The target was a plasmid stabilization protein from Pseudomonadota, possibly a single domain of it: MPSYRIEIAKQAQKQLRRLPVRVQENIAEKIAILGINPVNPGLDIKRLVNNPLGEFRLRVGNYRVIFNRDDTIRIIQIILIGHRKLIYK

The starting binder was a nanobody of 116 residues: QLQLVESGGGLVQAGGSLRLSCTASGSYSVMGWFRQGPGKEREFVAYITASGDSTYYADSVKGRFTISRDNAKNTLYLQMNSLKSEDTAVYYCAAFSIFGKDPQVWGKGTRVTVSS

Predicted complex (target, then binder):
Amino acid sequence: MPSYRIEIAKQAQKQLRRLPVRVQENIAEKIAILGINPVNPGLDIKRLVNNPLGEFRLRVGNYRVIFNRDDTIRIIQIILIGHRKLIYK
Amino acid sequence: QLQLVESGGGLVQAGGSLRLSCTASGSYSVMGWFRQGPGKEREFVAYITASGDSTYYADSVKGRFTISRDNAKNTLYLQMNSLKSEDTAVYYCAAFSIFGKDPQVWGKGTRVTVSS
């Protein structure tokens, strides 16, 4: 399966940089794996139904990464990154 | 500023072994190997995280290939054992990070040919 190009929205970049460094590293690792193989069974991904924030959510501990995926042009767009208690508001 | 240089490809008989190397000039969250056989799309082979704590393999290579890193040399390895003709491909080293100028960087590839 070919890899996907990762594009990270400026808001998501800012949200990530505000997190503790170890959390930033863990999230960066999982996003990189997502681009290599978005169906990797080691990734905790859930489809979001009728959610205006995005199509999918990746769980990284207490944090969530909201993203869209376009399989035609093989791009993953990272939209939001935040703590599970705050990101769904 | 970031470059990936592969080496170790060559001609080998089926059942044999090769070890590929990839030297990086920087650091990444994940590094991995991909391959492209004749007339085929590039496919995932294996990856390893920067810490070395997590590895993952394509089903076609599980049990035969081992990915590893030498952090002192900033070098990624792929030990390929029990090679089959279907392993014939150009093997690419890749590095992934969400920080910096180049989130995905690819080497130029090293050719592996497995003869019967």
């Amino acid at each position: 399966m070919p890899s996907y190009r990762i594009e990270i929205a400026k808001q998501a970049q800012k949200q990530l940089r505000r997190l503790p460094v170890r959390v930033q590293e863990n999230i960066a690792e999982k996003i990189a794996i997502l681009g290599i193989n978005p169906v990797n069974p080691g990734l905790d991904i859930k489809r979001l139904v009728n959610n205006p924030l995005g199509e999918f959510r990746l769980r990284v501990g207490n944090y969530r990464v909201i993203f869209n995926r376009d399989d035609t042009i093989r791009i993953i767009q990272i939209i939001l990154i935040g703590h599970r208690k705050l990101i769904y508001k | 500023q970031l470059q990936l240089v592969e080496s170790g490809g060559g001609l080998v008989q089926a059942g044999g072994s090769l070890r590929l190397s990839c030297t990086a000039s920087g650091s990444y969250s994940v590094m991995g190997w991909f391959r492209q056989g004749p007339g085929k799309e590039r496919e995932f082979v294996a990856y390893i995280t920067a810490s070395g704590d997590s590895t993952y393999y394509a089903d076609s290579v599980k049990g035969r290939f081992t990915i590893s890193r030498d952090n002192a040399k900033n070098t990624l390895y792929l030990q390929m054992n029990s090679l089959k003709s279907e392993d014939t491909a150009v093997y690419y080293c890749a590095a992934f990070s969400i920080f910096g100028k180049d989130p995905q960087v690819w080497g130029k590839g090293t050719r592996v040919t497995v003869s019967s």

The site combined a helical surface of the target, including A28, E29, A32, I33 and I36, with its N-terminal stretch from S3 to I8 and a loop carrying N37, N40 and P41. Residues are numbered sequentially along each chain, not by an antibody scheme, and every substitution was made in the nanobody. Each structure and outcome here reflects how a computer model saw the interface, and none was measured in a laboratory.

Trial 1 changed Y to N at position 47 of the starting design. The tyrosine had rested against the target's I33 and I36 and hydrogen bonded to its N40. Predicted binding was reduced. The variant could not be placed reliably, but asparagine was probably too small to cover those isoleucines while reaching the loop.

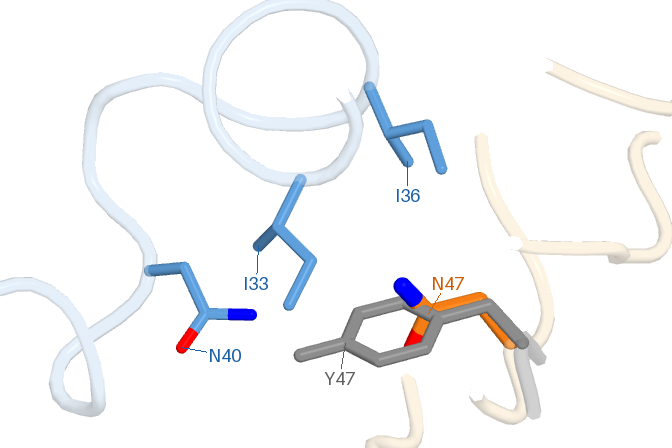
Y to N at position 47, with the old side chain in gray, the new one in orange, and target I33, I36 and N40 in blue. Only one of the repeated predictions is pictured each time, with dashes for its possible hydrogen bonds; some don't hold up in repeat predictions, and the text doesn't count them.

Trial 2 combined V to F at position 30, Y to H at position 56 and Q to E at position 104. On the target, the valine had touched E29, A32 and I36, the tyrosine had met N40 and P41, and the glutamine had hydrogen bonded to the Y4 backbone. The result was a predicted loss. With no dependable structure, the substitutions could not be told apart, though crowding of the helix by phenylalanine was one possibility.

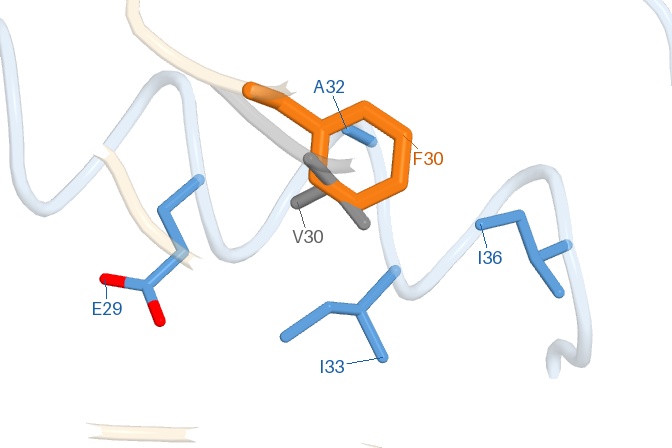
V to F at position 30, with target E29, A32, I33 and I36.

Trial 3 changed Y to W at position 47, replacing the ring that spanned target I33, I36 and N40. This variant was predicted to bind more weakly, and its placement was uncertain. Tryptophan is aromatic but bulkier and lacks the hydroxyl, which suggested that an aromatic ring alone was not enough here.

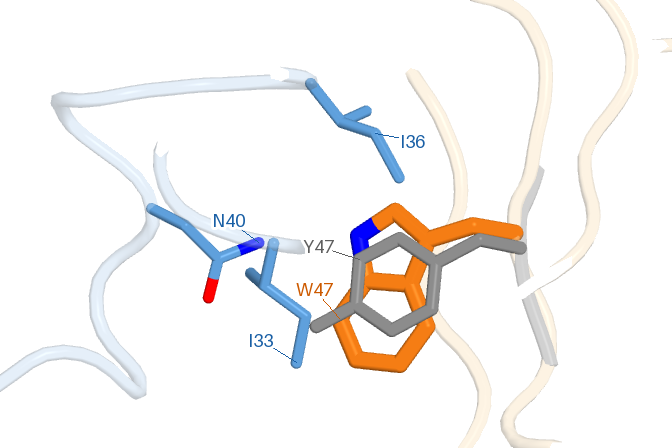
Y to W at position 47, with target I33, I36 and N40.

In trial 4, the substitution was F to R at position 96, where the phenylalanine had leaned on target I36. Predicted binding was essentially unchanged, so the starting design remained the current lead. The arginine lay along target A32 and G35 and hydrogen bonded to the Y4 backbone, while the backbone of binder S51 gained a hydrogen bond to target E29. These contacts may simply have offset the lost hydrophobic packing.

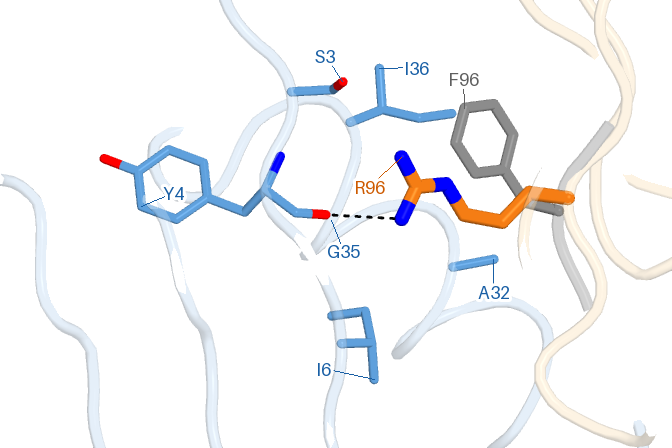
F to R at position 96, with target Y4, A32, G35 and I36.

Trial 5 paired D to G at position 53 with F to Y at position 96. The aspartate had no lasting partner, and the phenylalanine had touched target I36. Predicted affinity increased, and this design became the current lead. The tyrosine kept I36 and added target A32, the glycine made no steady contact, and binder Y56 loosened from target P41. Broader coverage of the helix may have helped, as may a more flexible, less acidic binder loop, but neither substitution was tested alone.

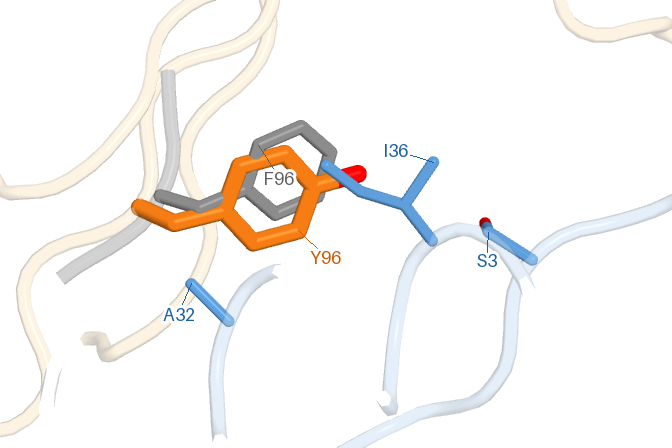
F to Y at position 96, with target S3, A32 and I36.

Trial 6 introduced G to D at position 53, S to T at position 54 and Q to N at position 104. The first two positions had no regular contact, and the glutamine now only grazed target S3, Y4 and R5. A large predicted loss followed. No trustworthy arrangement emerged, and such sparse prior contacts did not explain the size of the drop.

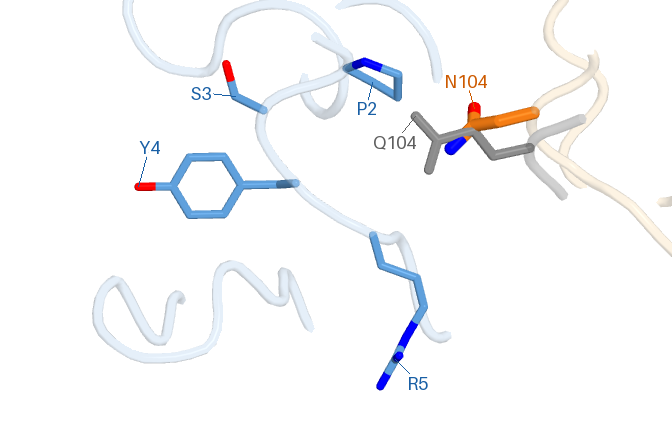
Q to N at position 104, with target P2, S3, Y4 and R5.

Trial 7 changed V to K at position 30 and Y to R at position 47. Between them, the old residues had covered target E29, A32, I33 and I36 and hydrogen bonded to N40. Predicted binding was greatly reduced, leaving no reliable complex to inspect. Charged groups are costly to strip of water, and this largely hydrophobic patch probably offered too little in return.

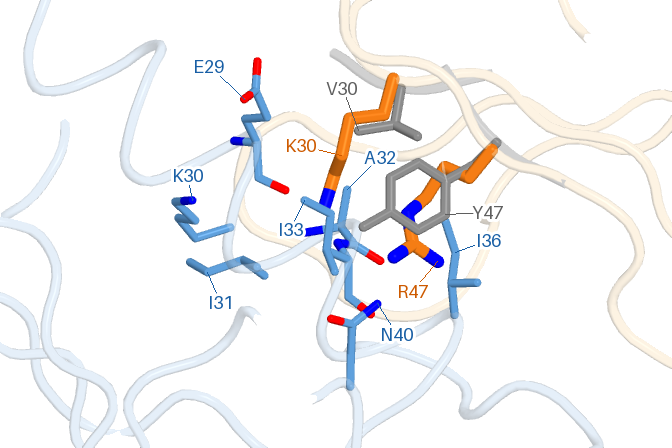
V to K at position 30 and Y to R at position 47, overlaid on the earlier pose with target E29, A32, I33, I36 and N40.

Trial 8 tested Y to D at position 96 with I to V at position 98. The tyrosine had covered target A32 and I36, and the isoleucine had nestled among target I8, L16, A28 and I31. Predicted affinity decreased sharply. The new contacts could not be established, but both substitutions removed nonpolar surface, and the aspartate likely added a poorly accommodated charge.

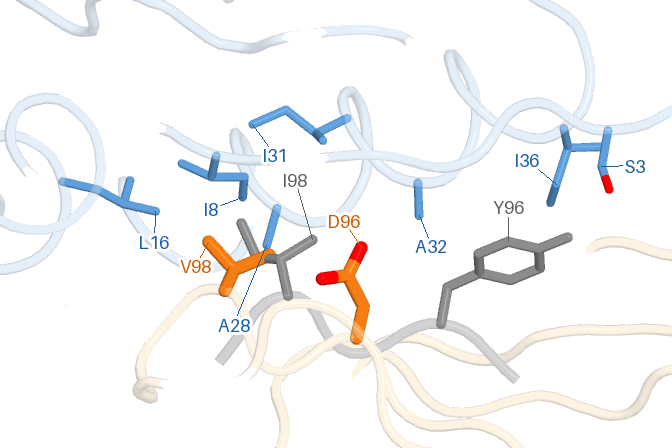
Y to D at position 96 and I to V at position 98, with target I8, L16, A28, I31, A32 and I36.

Trial 9 put Y to N at position 56 alongside Y to D at position 96. Binder Y56 had only brushed target N37, N40 and P41, whereas Y96 had sat on target A32 and I36. The pair gave a predicted loss. The asparagine found no steady partner, the aspartate retained only A32, and binder F34 lost target S3. Uncovering I36 was a plausible cause, and the milder drop than in trial 8 hinted that shortening binder I98 had mattered there.

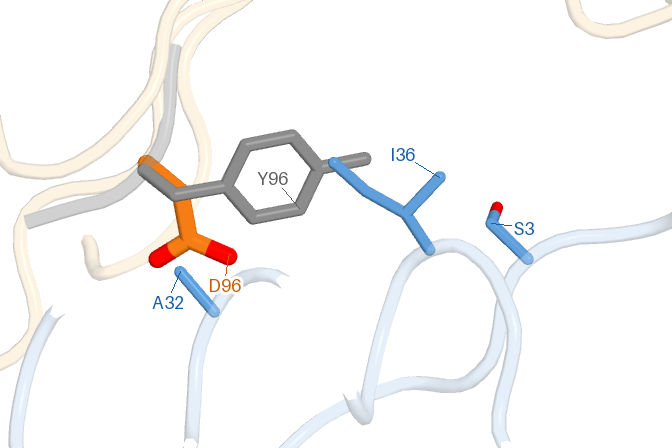
Y to D at position 96, with target S3, A32 and I36.

In trial 10, T to I at position 49 accompanied Y to I at position 96. The threonine had touched target E29, and the tyrosine target A32 and I36. The design was predicted to bind more weakly. Binder I49 still met E29, but I96 reached only A32; binder V30 also lost target E29, and binder F99 lost target A28. Hydrophobic character may not have made up for shorter reach at position 96, although position 49 could have contributed.

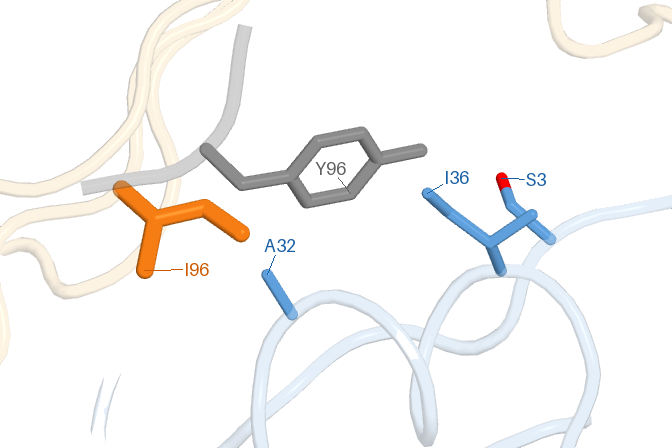
Y to I at position 96, with target S3, A32 and I36.

Trial 11 changed Y to W at position 56 and Q to M at position 104. Both old residues had made light contacts, the former with the target loop around N40 and the latter with target S3 to R5. Predicted binding was reduced. The tryptophan merely skimmed N40, the methionine had no lasting contact, and binder F99 left target A28. Methionine cannot donate a side-chain hydrogen bond, which may have suited it poorly to the exposed target backbone nearby.

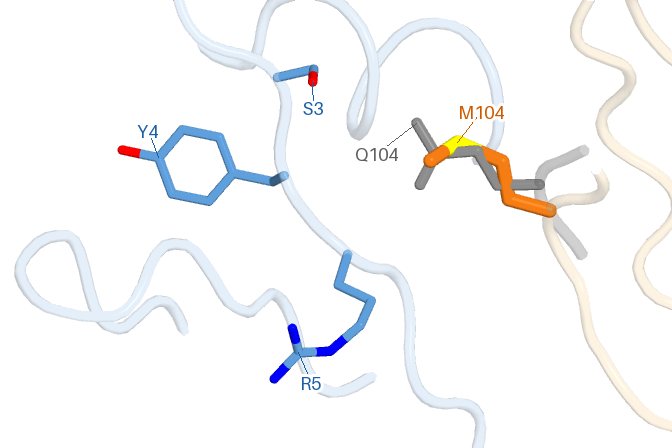
Q to M at position 104, with target S3, Y4 and R5.

Trial 12 brought together S to F at position 51, Y to H at position 96 and I to F at position 98. On the target, the serine had hydrogen bonded to E29, the tyrosine had covered A32 and I36, and the isoleucine had fitted among I8, L16, A28 and I31. The predicted loss was large, and the binding geometry was unresolved. Removing the serine hydroxyl and overfilling the space at position 98 were both plausible contributors.

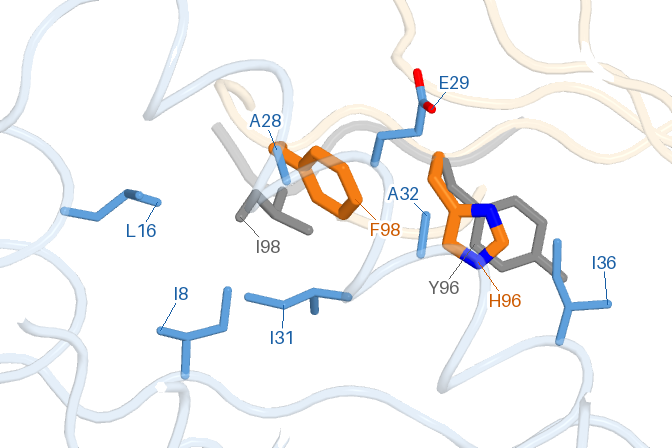
Y to H at position 96 and I to F at position 98, overlaid on the earlier pose with target I8, L16, A28, I31, A32 and I36.

Trial 13 changed S to K at position 51 and Y to R at position 96, replacing the hydrogen bond partner of target E29 and the ring over target A32 and I36. Predicted affinity decreased. The lysine formed a salt bridge with target E25 but also approached the positively charged target R22. The arginine repeated its contacts from trial 4, and binder V30 lost target E29. Since arginine had been tolerated earlier, repulsion at the lysine was a reasonable suspect, though giving up the tyrosine may also have cost something.

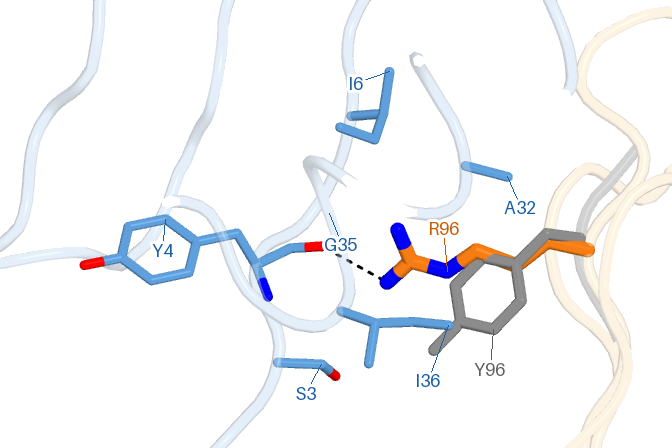
Y to R at position 96, with target Y4, A32, G35 and I36.

Trial 14 combined V to M at position 30, S to Y at position 51 and Y to K at position 96. Together the old residues had engaged target E29, A32 and I36. This variant was predicted to bind far more weakly and could not be positioned with confidence. Larger residues at positions 30 and 51 may have crowded the helix just as position 96 lost its ring.

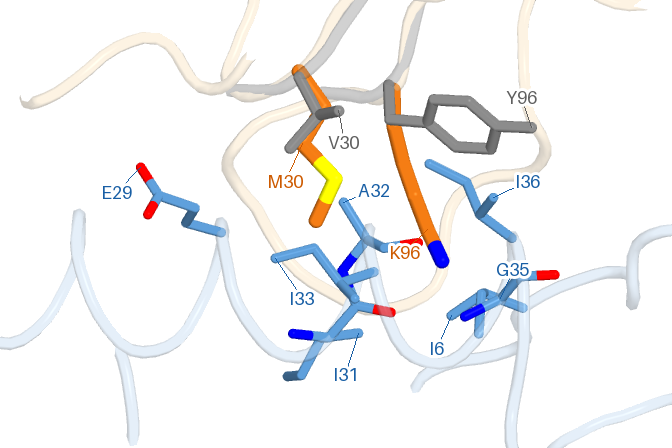
V to M at position 30 and Y to K at position 96, overlaid on the earlier pose with target E29, A32, G35 and I36.

Trial 15 introduced T to E at position 49, Y to V at position 56 and I to F at position 98. The threonine had met target E29, the tyrosine had grazed the loop around target N40, and the isoleucine had touched target I8, L16, A28 and I31. Predicted binding was much reduced. No dependable structure resulted, but an acid beside E29 would be expected to repel it, and the phenylalanine may again have fitted poorly.

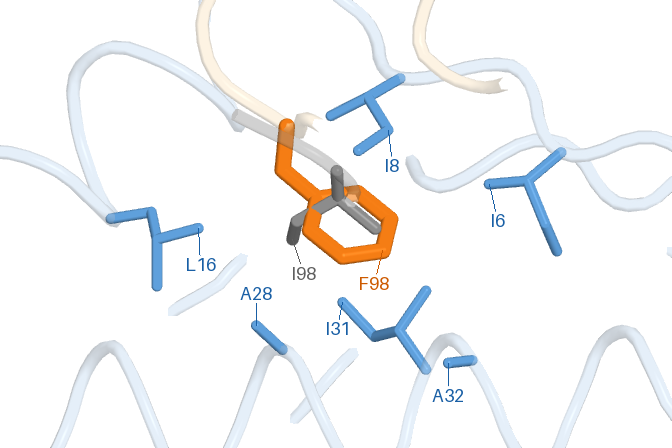
I to F at position 98, with target I8, L16, A28 and I31.

Trial 16 tested S to N at position 29, A to G at position 50 and Q to N at position 104. The serine had brushed target A28 and E29, the alanine had no steady partner, and the glutamine had skimmed target S3 to R5. The outcome was a predicted gain, and all three entered the current lead. Binder N29 settled against target A28, and G50 lightly touched target E29. Binder N104 lay against target R5 and hydrogen bonded to the I6 backbone. Binder Y96 also reached target I6, while F99 lost target Q24 and A28. The shorter amide may have matched the strand better, but it had also appeared in trial 6, so it did not guarantee a gain.

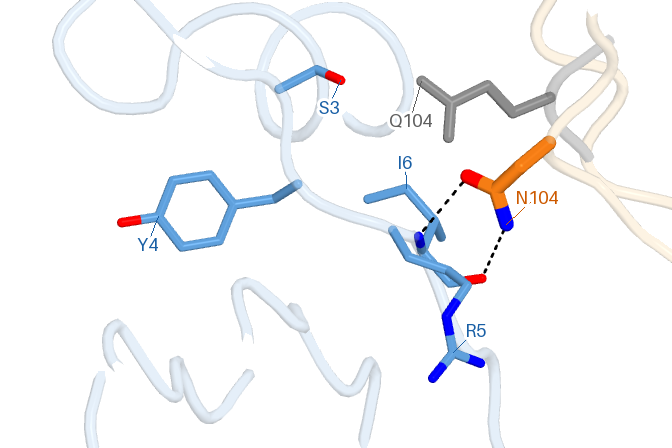
Q to N at position 104, with target S3, Y4, R5 and I6.

Trial 17 changed M to A at position 31, where the methionine had made no consistent target contact. Predicted binding was improved, and the alanine was carried forward. It only grazed target I36, but binder V30 exchanged target E29 for I33, and binder F44 gained contact with target N37 and a backbone-to-backbone hydrogen bond with target M1. The benefit was probably indirect, with a smaller side chain letting neighboring parts of the nanobody settle against the target.

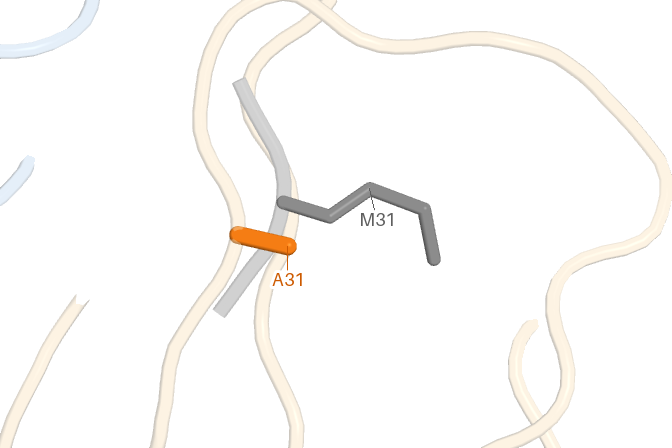
M to A at position 31, with no target residue near enough to be drawn.

Trial 18 paired Y to M at position 96 with I to Y at position 98. By now the tyrosine had hydrogen bonds to the backbones of target Y4 and G35 and touched I6, A32, G35 and I36, while the isoleucine met target A28, I31 and A32. Predicted affinity decreased steeply, with no reliable placement. Methionine could not supply those hydrogen bonds, and tyrosine was probably the wrong shape for position 98.

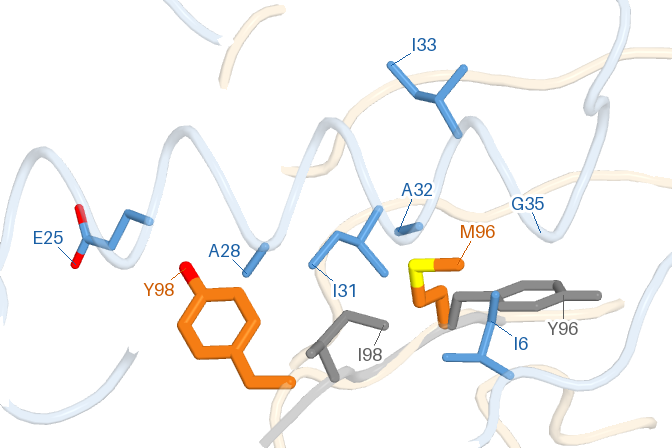
Y to M at position 96 and I to Y at position 98, overlaid on the earlier pose with target I6, A28, I31, A32 and G35.

Trial 19 changed Y to T at position 47, where the tyrosine had covered target I33, I36, N37 and N40 and hydrogen bonded to N40. There was a large predicted loss. The threonine kept only I36, and the contacts that binder V30 and F44 had gained in trial 17 disappeared. A hydroxyl on a short side chain apparently could not replace one held out on a ring.

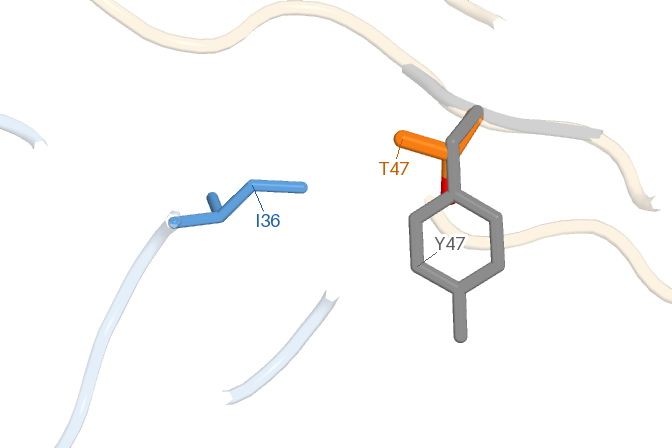
Y to T at position 47, with the old binder overlaid on the new pose beside target I36.

The best design overall came from trial 17 and was predicted to bind far more tightly than the start: QLQLVESGGGLVQAGGSLRLSCTASGSYNVAGWFRQGPGKEREFVAYITGSGGSTYYADSVKGRFTISRDNAKNTLYLQMNSLKSEDTAVYYCAAYSIFGKDPNVWGKGTRVTVSS

It carried the new residues N29, A31, G50, G53, Y96 and N104, and its interface was modelled with moderate confidence. In that model, binder F99 lay against target L16, R17, Q24 and A28, and binder E41 formed a salt bridge with target R74.

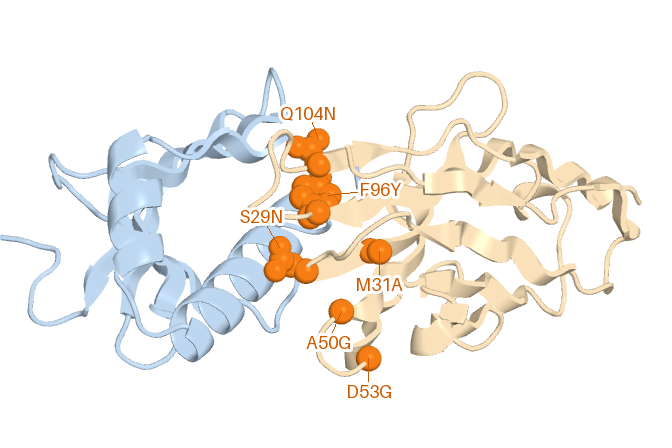
The whole final complex, with the target in pale blue, the binder in pale orange and side chains that differ from the start as orange spheres.

The predictions favored closely fitted, mostly nonpolar coverage of the target helix from A28 to I36, with hydrogen bonds around its edges. The clearest preference was for tyrosine at binder position 47, where asparagine, tryptophan and threonine each lowered predicted affinity on their own. Tyrosine was also favored at position 96, where it bridged the helix and the target's N-terminal stretch, although arginine had roughly matched phenylalanine. Evidence from combined substitutions, and therefore less certain, supported valine at binder position 30, isoleucine at 98, small hydroxyl-bearing residues at 49 and 51 beside target E29, and asparagine at 104 beside the strand. Just behind these contacts, alanine was preferred to methionine at position 31. The changes to avoid, as far as the predictions went, were extra bulk at binder positions 30, 51 and 98, shorter side chains at 47, 96 and 98, positive charges at 30 and 47, and acids facing target E29 or I36.